User: The target is the sporulation protein YqfC from Eubacteriales.

Target sequence: MNKAETARSLGLPKDVVFGMPVINITGDMQVVVQNFKSIVSYETTEVRLTTKKGCVGIKGKCLEIEYLDDDQIQIKGIICLVEYENHNRQK

Starting nanobody, numbered sequentially: QVQLVESGGGLVQPGGRLRLSCAASGFTSSIKLRQWYRQSPGTERELVAAIFIRSGSTDYGDSVKGRFTISRDNAKTTVYLEMNSLKPEDTATYYCSAVTRRGFYWGRGTQVTVSS

This is the structural model for those sequences.
């Protein structure tokens, strides 16, 4: 069974089958992350998530979770930095 | 007022089994996500397991996949961690956590020791 056929048989988009996090940033006001695994920490200055590809950190001010389910998390506030932690491409 | 209370920890031999429980009380916002973390002395807390309360979807840390199972009761106030094929490296304080729109909450932890 090929990759496209597997994705269709499960009713999932291809990016879900491949496990990649999808990060959408709207200005400095919102970050939406799809395909995350869990939440490591949630404070007004930092939200940290785990994904198949490592930990994602969202830093800023007045951060709050606007929406959360097993598909996505939507974080609003003043967004200063979005980074992949410990997934660094060296040199 | 908000409380997460772990129970079920203890001393067990390698290859043994334990079941941890975490009861939630006092929450005024709906809990979206329940998690188990663990911490050994000198290390940072590491994700063990997670369950999304509405859908029942689960996820696990790499070191425990296939050995541990997170679940919840029908009332969705208590979550469990079934721990099988325990190893000395599983020795740690196990913490449950809960995530709501308003915050991130930790329990006090329960000790699991795997030793002969």
């Amino acid at each position: 069974m090929n990759k496209a056929e597997t994705a269709r048989s499960l009713g999932l988009p291809k990016d879900v089958v491949f496990g990649m996090p999808v990060i959408n940033i709207t200005g400095d006001m919102q970050v939406v992350v799809q395909n995350f695994k869990s939440i490591v920490s949630y404070e007004t200055t930092e939200v940290r998530l785990t994904t198949k590809k490592g930990c994602v950190g969202i830093k800023g001010k007045c951060l709050e979770i606007e929406y959360l389910d097993d598909d996505q998390i939507q974080i609003k506030g003043i967004i200063c930095l979005v980074e992949y932690e410990n997934h660094n491409r060296q040199k | 007022q908000v409380q997460l209370v772990e129970s079920g920890g203890g001393l067990v031999q390698p290859g043994g089994r334990l079941r941890l429980s975490c009861a939630a009380s006092g929450f005024t916002s709906s809990i979206k996500l329940r998690q188990w973390y663990r911490q050994s002395p000198g290390t940072e807390r590491e994700l063990v397991a997670a369950i999304f309360i509405r859908s029942g979807s689960t996820d696990y840390g790499d070191s425990v996949k296939g050995r541990f199972t997170i679940s919840r009761d029908n009332a969705k106030t208590t979550v469990y961690l079934e721990m099988n094929s325990l190893k000395p490296e599983d020795t740690a304080t196990y913490y449950c956590s809960a995530v709501t729109r308003r915050g991130f909450y930790w329990g006090r932890g329960t000790q699991v020791t795997v030793s002969s």

Reply: Every structure and effect on binding here is computed, not measured.

User: The binder's F52, in CDR2, rests against target F36, L68, D69 and D70. Evaluate F52W: better binder, worse binder, or equivalent?

Reply: Equivalent, by prediction. Tryptophan touches the same residues, so the larger ring seems to fit without adding anything. F52 stays.

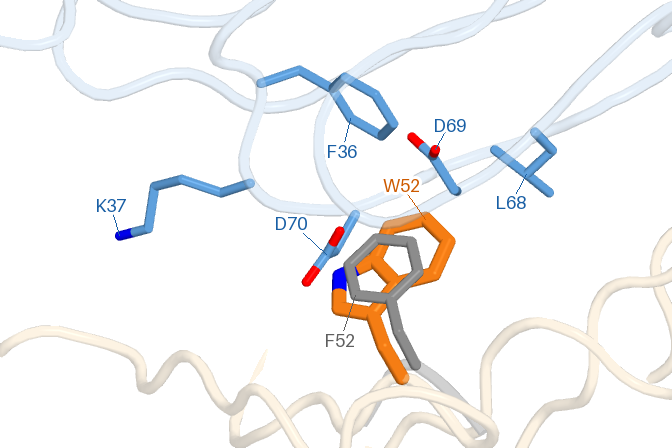
F52W beside target F36, L68, D69 and D70, with the old side chain gray, the new one orange and target residues blue. Here and below, any dashes link polar atoms that lie close in one sampled model; some don't hold up in repeat predictions, and the text doesn't count them.

User: L33, in CDR1, lies against target I39. Is the L33K variant worse at binding than the best design so far?

Reply: Yes, it is predicted to be far worse, and no reliable binding arrangement emerges. A charged side chain probably cannot replace leucine's hydrophobic contact with isoleucine.

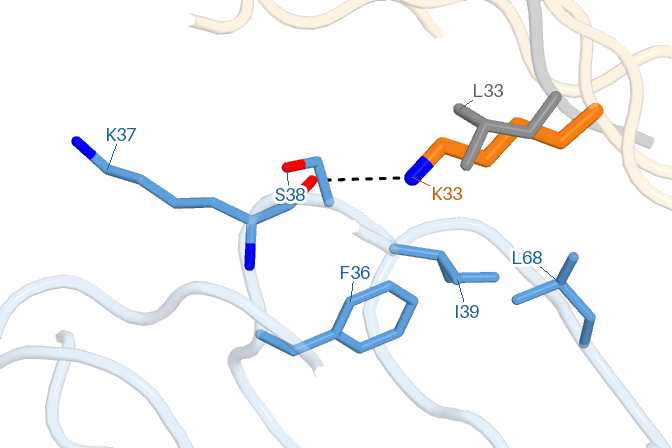
L33K with target S38, I39 and L68.

User: F104, in CDR3, touches target I39 and Y42. Does F104N weaken binding?

Reply: Yes, in the prediction it does, and the binder's placement becomes uncertain. Small, polar asparagine likely offers too little nonpolar surface for this patch.

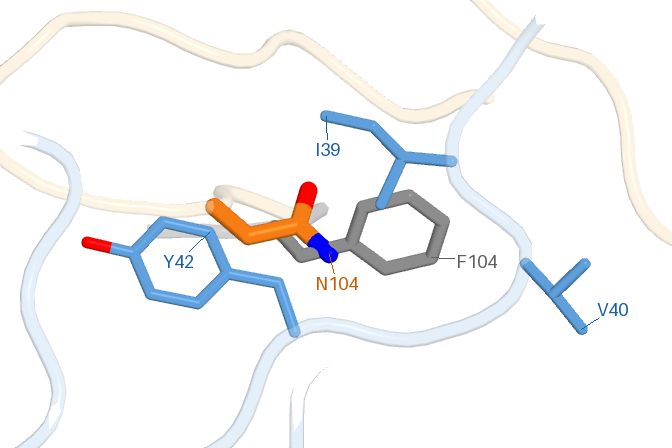
F104N with target I39, V40 and Y42.

User: Does F104Y, at that same contact with target I39 and Y42, tend to improve or spoil binding?

Reply: It seems to do neither in the model. Tyrosine lies along target I39 through Y42 and hydrogen bonds to the backbone of I39 and V40, while binder R101 gains a bond to the target's E66 backbone. The cost of burying a hydroxyl may cancel these gains. F104 stays.

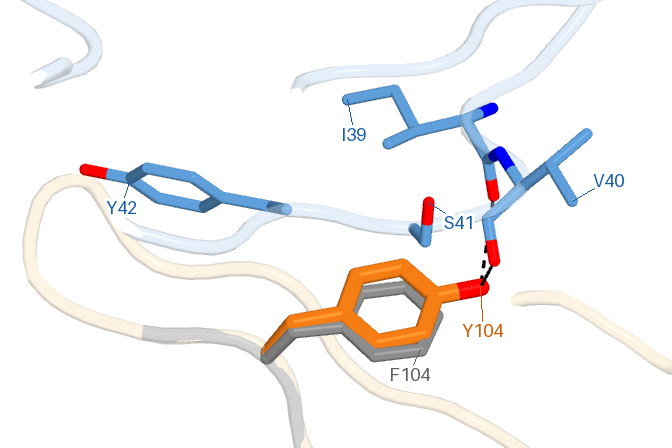
F104Y with target I39, V40, S41 and Y42.

User: R101, in CDR3, hydrogen bonds through its backbone to target Y42. Will the target be bound less tightly after R101T?

Reply: No, more tightly, the prediction says. Threonine keeps the backbone bond and also touches target I65, so a compact, uncharged side chain may suit this spot. R101T is carried forward as the best design so far.

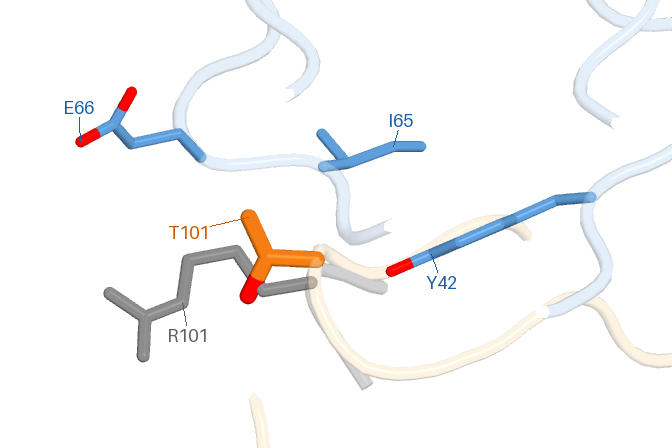
R101T with target Y42, I65 and E66.

User: Binder F52 now touches target F36, D69 and D70. Characterise the effect of F52Y on binding.

Reply: Unfavourable: predicted binding suffers. Tyrosine keeps those contacts and adds a hydrogen bond to the target's K37 backbone, so the contacts do not explain the decline.

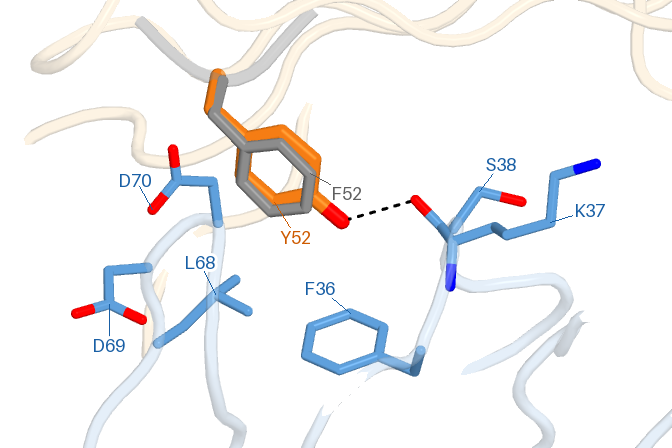
F52Y with target F36, K37, D69 and D70.

User: With T101 in place and F52 against target F36, D69 and D70, is F52W a better, worse or equivalent binder?

Reply: The prediction makes it equivalent. Tryptophan adds target L68 and a hydrogen bond to the K37 backbone, but binder L47, S57 and V99 lose their packing against target S38, D70 and L68, respectively. It looks like an even trade, and F52 stays.

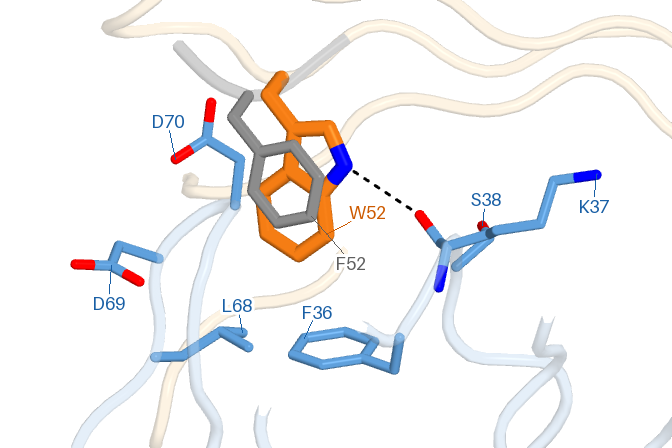
F52W with target F36, K37, L68, D69 and D70.

User: Is F52L, replacing that ring beside target F36, D69 and D70, worse at binding than the best design so far?

Reply: Yes, worse as modelled. Leucine reaches only target D70. Binder R54 and S55 gain contacts with D70, but S57 loses its hold there and L47 leaves target S38. Spanning this site probably takes an aromatic ring.

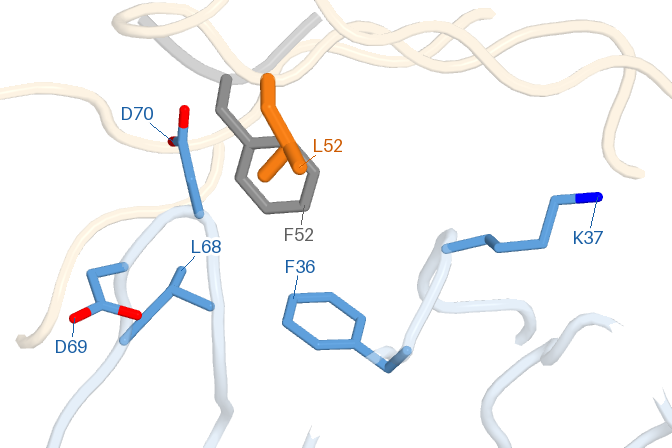
F52L with target F36, D69 and D70.

User: Binder T101 has its backbone bond to target Y42 and touches I65. Does T101E weaken binding?

Reply: Yes, the predicted loss is large. Glutamate only grazes target I65 through L68, the Y42 bond disappears, and binder S57 loses its bond to target D70. A negative charge may be unwelcome near hydrophobic I65 and acidic E66.

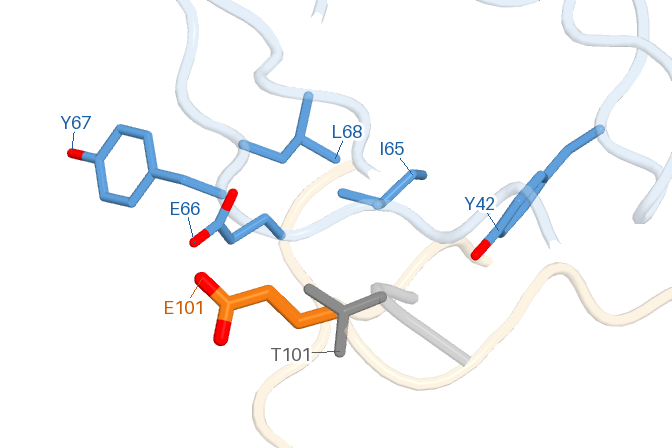
T101E with target Y42, I65, E66, Y67 and L68.

User: K32, in CDR1, leans on target L68. Would K32V tend to improve or spoil binding?

Reply: It is expected to spoil it. Valine still touches L68, though binder S57 stops packing against target D70. Lysine's long, flexible chain may fit better, but the contacts give little explanation.

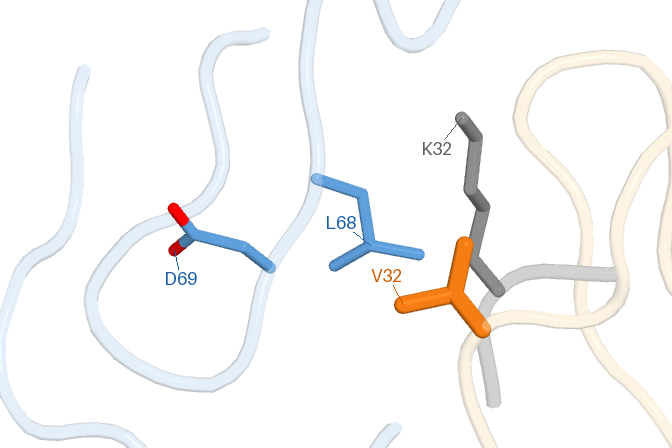
K32V with target L68 and D69.

User: Q35, in CDR1, hydrogen bonds to the backbone of target I39. Will the target be bound less tightly after Q35G?

Reply: Yes, much less tightly by prediction. Glycine makes no lasting contact, and binder L47, S57 and T101 lose packing. Binder F52 newly touches target K37 and D59 bonds to target S38 and T50, without making up the loss. Glutamine's amide likely anchors the binder to the edge of the target strand.

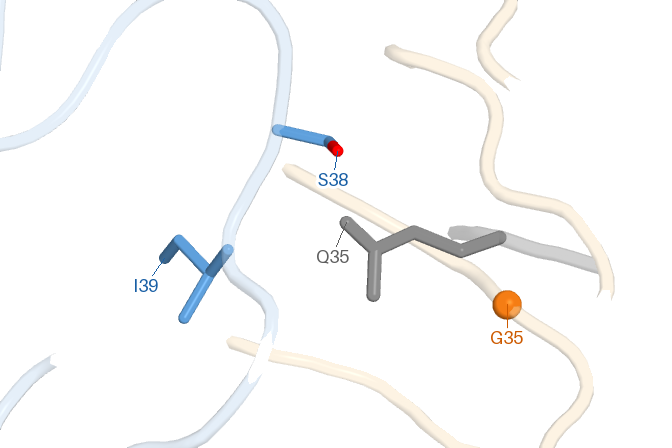
Q35G with target S38 and I39.

User: Binder F104 now lies along target I39, V40, S41 and Y42. Characterise the effect of F104L.

Reply: Favourable: predicted binding improves. Leucine touches only S41 and Y42, and binder T101 leaves target I65. However, binder Q35 now nestles against target I39, while binder Y37 meets target S38 and hydrogen bonds to T50. A smaller side chain that remains hydrophobic may let these residues settle closer. F104L joins R101T in the best design so far.

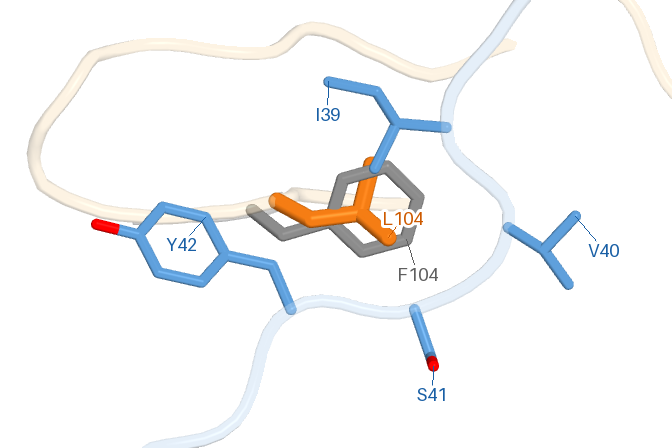
F104L with target I39, V40, S41 and Y42.

User: With L104 in place, F52 still touches target F36, D69 and D70. Evaluate F52W here: better, worse or equivalent?

Reply: Equivalent again in the model. Tryptophan adds target L68 and binder T101 regains target I65, but binder Q35 and S57 lose packing against target I39 and D70. The changes seem to cancel, and F52 stays.

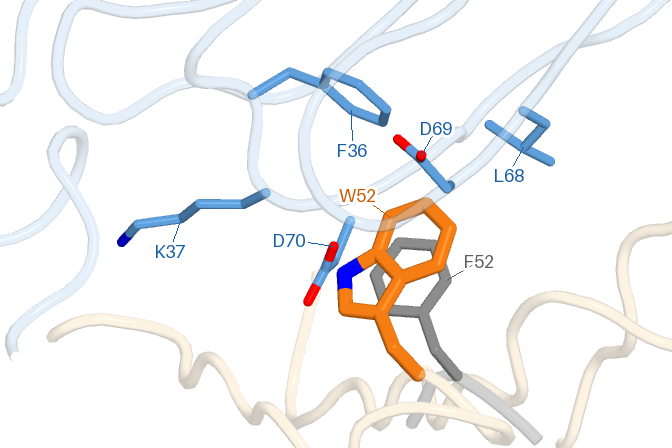
F52W with target F36, L68, D69 and D70.

User: S55, in CDR2, hydrogen bonds to target D70. Is the S55T variant worse than the best design so far?

Reply: No, their predicted binding is comparable. Threonine keeps the bond and also rests against D70. The shared hydroxyl is probably what matters, and S55 stays.

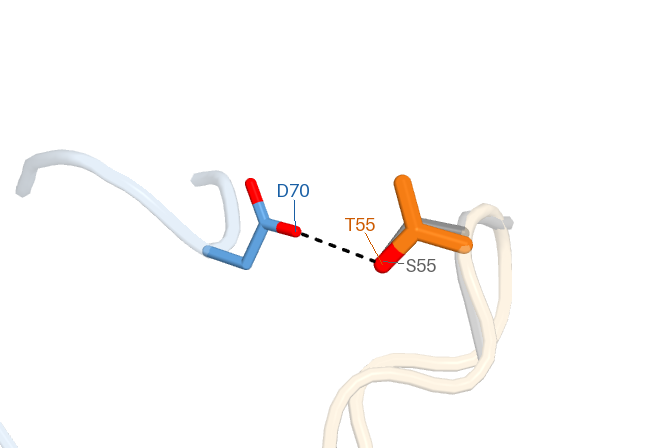
S55T with target D70.

User: D59, in CDR2, sits against target K37. Does D59G weaken binding?

Reply: Yes, according to the prediction. Glycine has no stable contact, and binder Y37 and L47 both let go of target T50, although binder T101 regains target I65. Aspartate plausibly complements the lysine's charge, and glycine may also loosen the binder's strand.

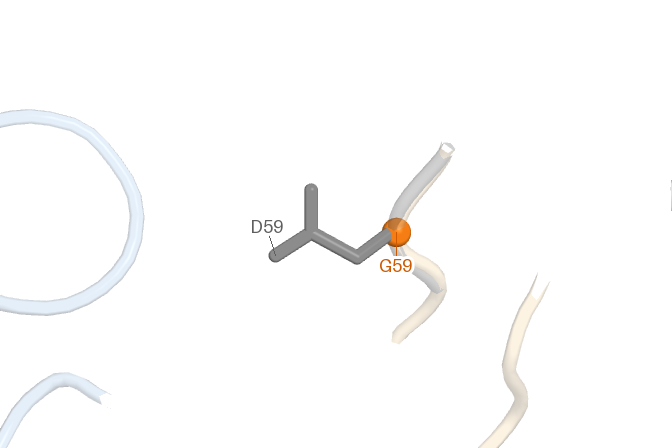
D59G, with the old binder laid onto the new pose and no target residue close enough to draw.

User: R102, in CDR3, only brushes target Y42. Does R102A tend to improve or spoil binding?

Reply: Neither, as computed. Alanine is just as peripheral, suggesting that this side chain contributes little. Binder Y37 and L47 lose target T50 here too, so those contacts seem dispensable. R102 stays.

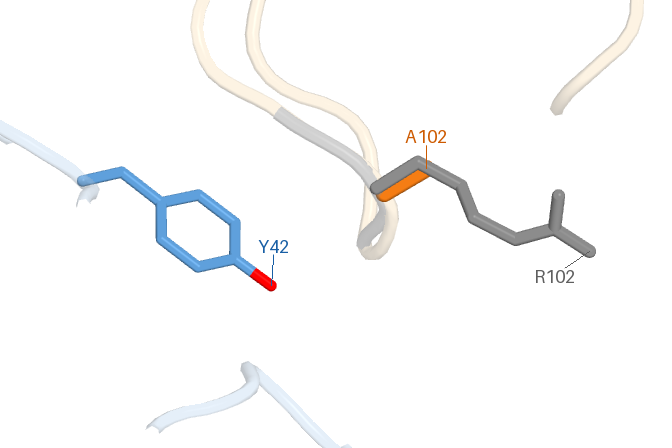
R102A with target Y42.

User: Returning to F52 and its contacts with target F36, D69 and D70, will the target be bound less tightly after F52Y in the L104 design?

Reply: No, about equally tightly in this prediction. Tyrosine keeps those contacts and again bonds to the target's K37 backbone, while binder Q35 loses its packing against target I39. The contacts do not explain why this mutation was harmful before, but the added bond brings no gain in either setting. F52 stays.

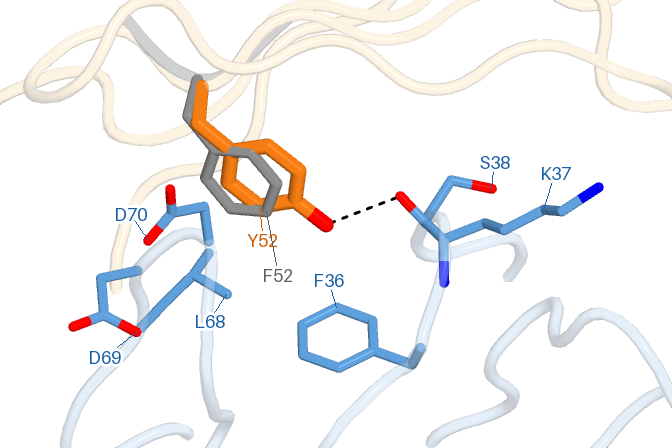
F52Y with target F36, K37, D69 and D70, the old binder laid onto the new pose.

User: Binder K32 still leans on target L68. Characterise the effect of K32W.

Reply: Unfavourable: modelled binding suffers. Tryptophan spreads over target I65, Y67 and L68, but binder L33, Y37 and V99 lose packing against target I39, S38 and L68, respectively. Like valine, it may fit less readily than flexible lysine, with its bulk disturbing the neighbours.

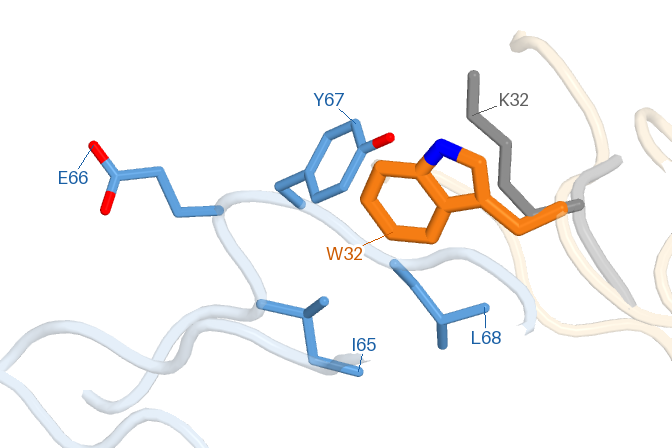
K32W with target I65, Y67 and L68.

User: Which design is best overall, and what does this target want from a binder?

Reply: The best carries R101T and F104L. It is predicted to bind far better than the start, with a confidently modelled interface.

Final sequence: QVQLVESGGGLVQPGGRLRLSCAASGFTSSIKLRQWYRQSPGTERELVAAIFIRSGSTDYGDSVKGRFTISRDNAKTTVYLEMNSLKPEDTATYYCSAVTTRGLYWGRGTQVTVSS

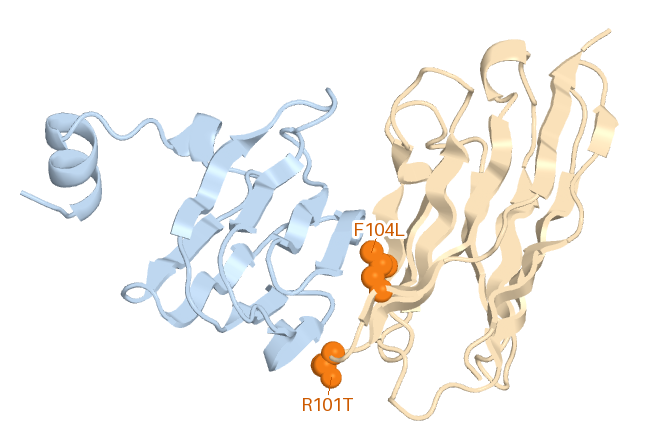
The whole final complex, with the target pale blue, the binder pale orange and the side chains that differ from the start as orange spheres.

The predictions favor a binder built around the target strand from K37 to Y42. Binder Q35 and Y37 hydrogen bond to the backbone of target I39, while hydrophobic L33 and V99 cover its side chain. Position 104 wants a nonpolar side chain against target S41 and Y42, with leucine the best tried, and position 101 favors compact threonine, its backbone bonded to target Y42.

Around target F36, D69 and D70, they favor an aromatic ring at binder position 52, where nothing tried beats phenylalanine, and accept serine or threonine at 55. They also favor keeping binder D59 beside target K37 and binder K32 against target L68, while position 102 tolerates alanine.

The mutations to avoid, by prediction, are above all lysine at 33, glycine at 35 and glutamate at 101, followed by asparagine at 104, leucine at 52, glycine at 59, and valine or tryptophan at 32. Extra contacts or hydrogen bonds alone do not ensure better predicted binding.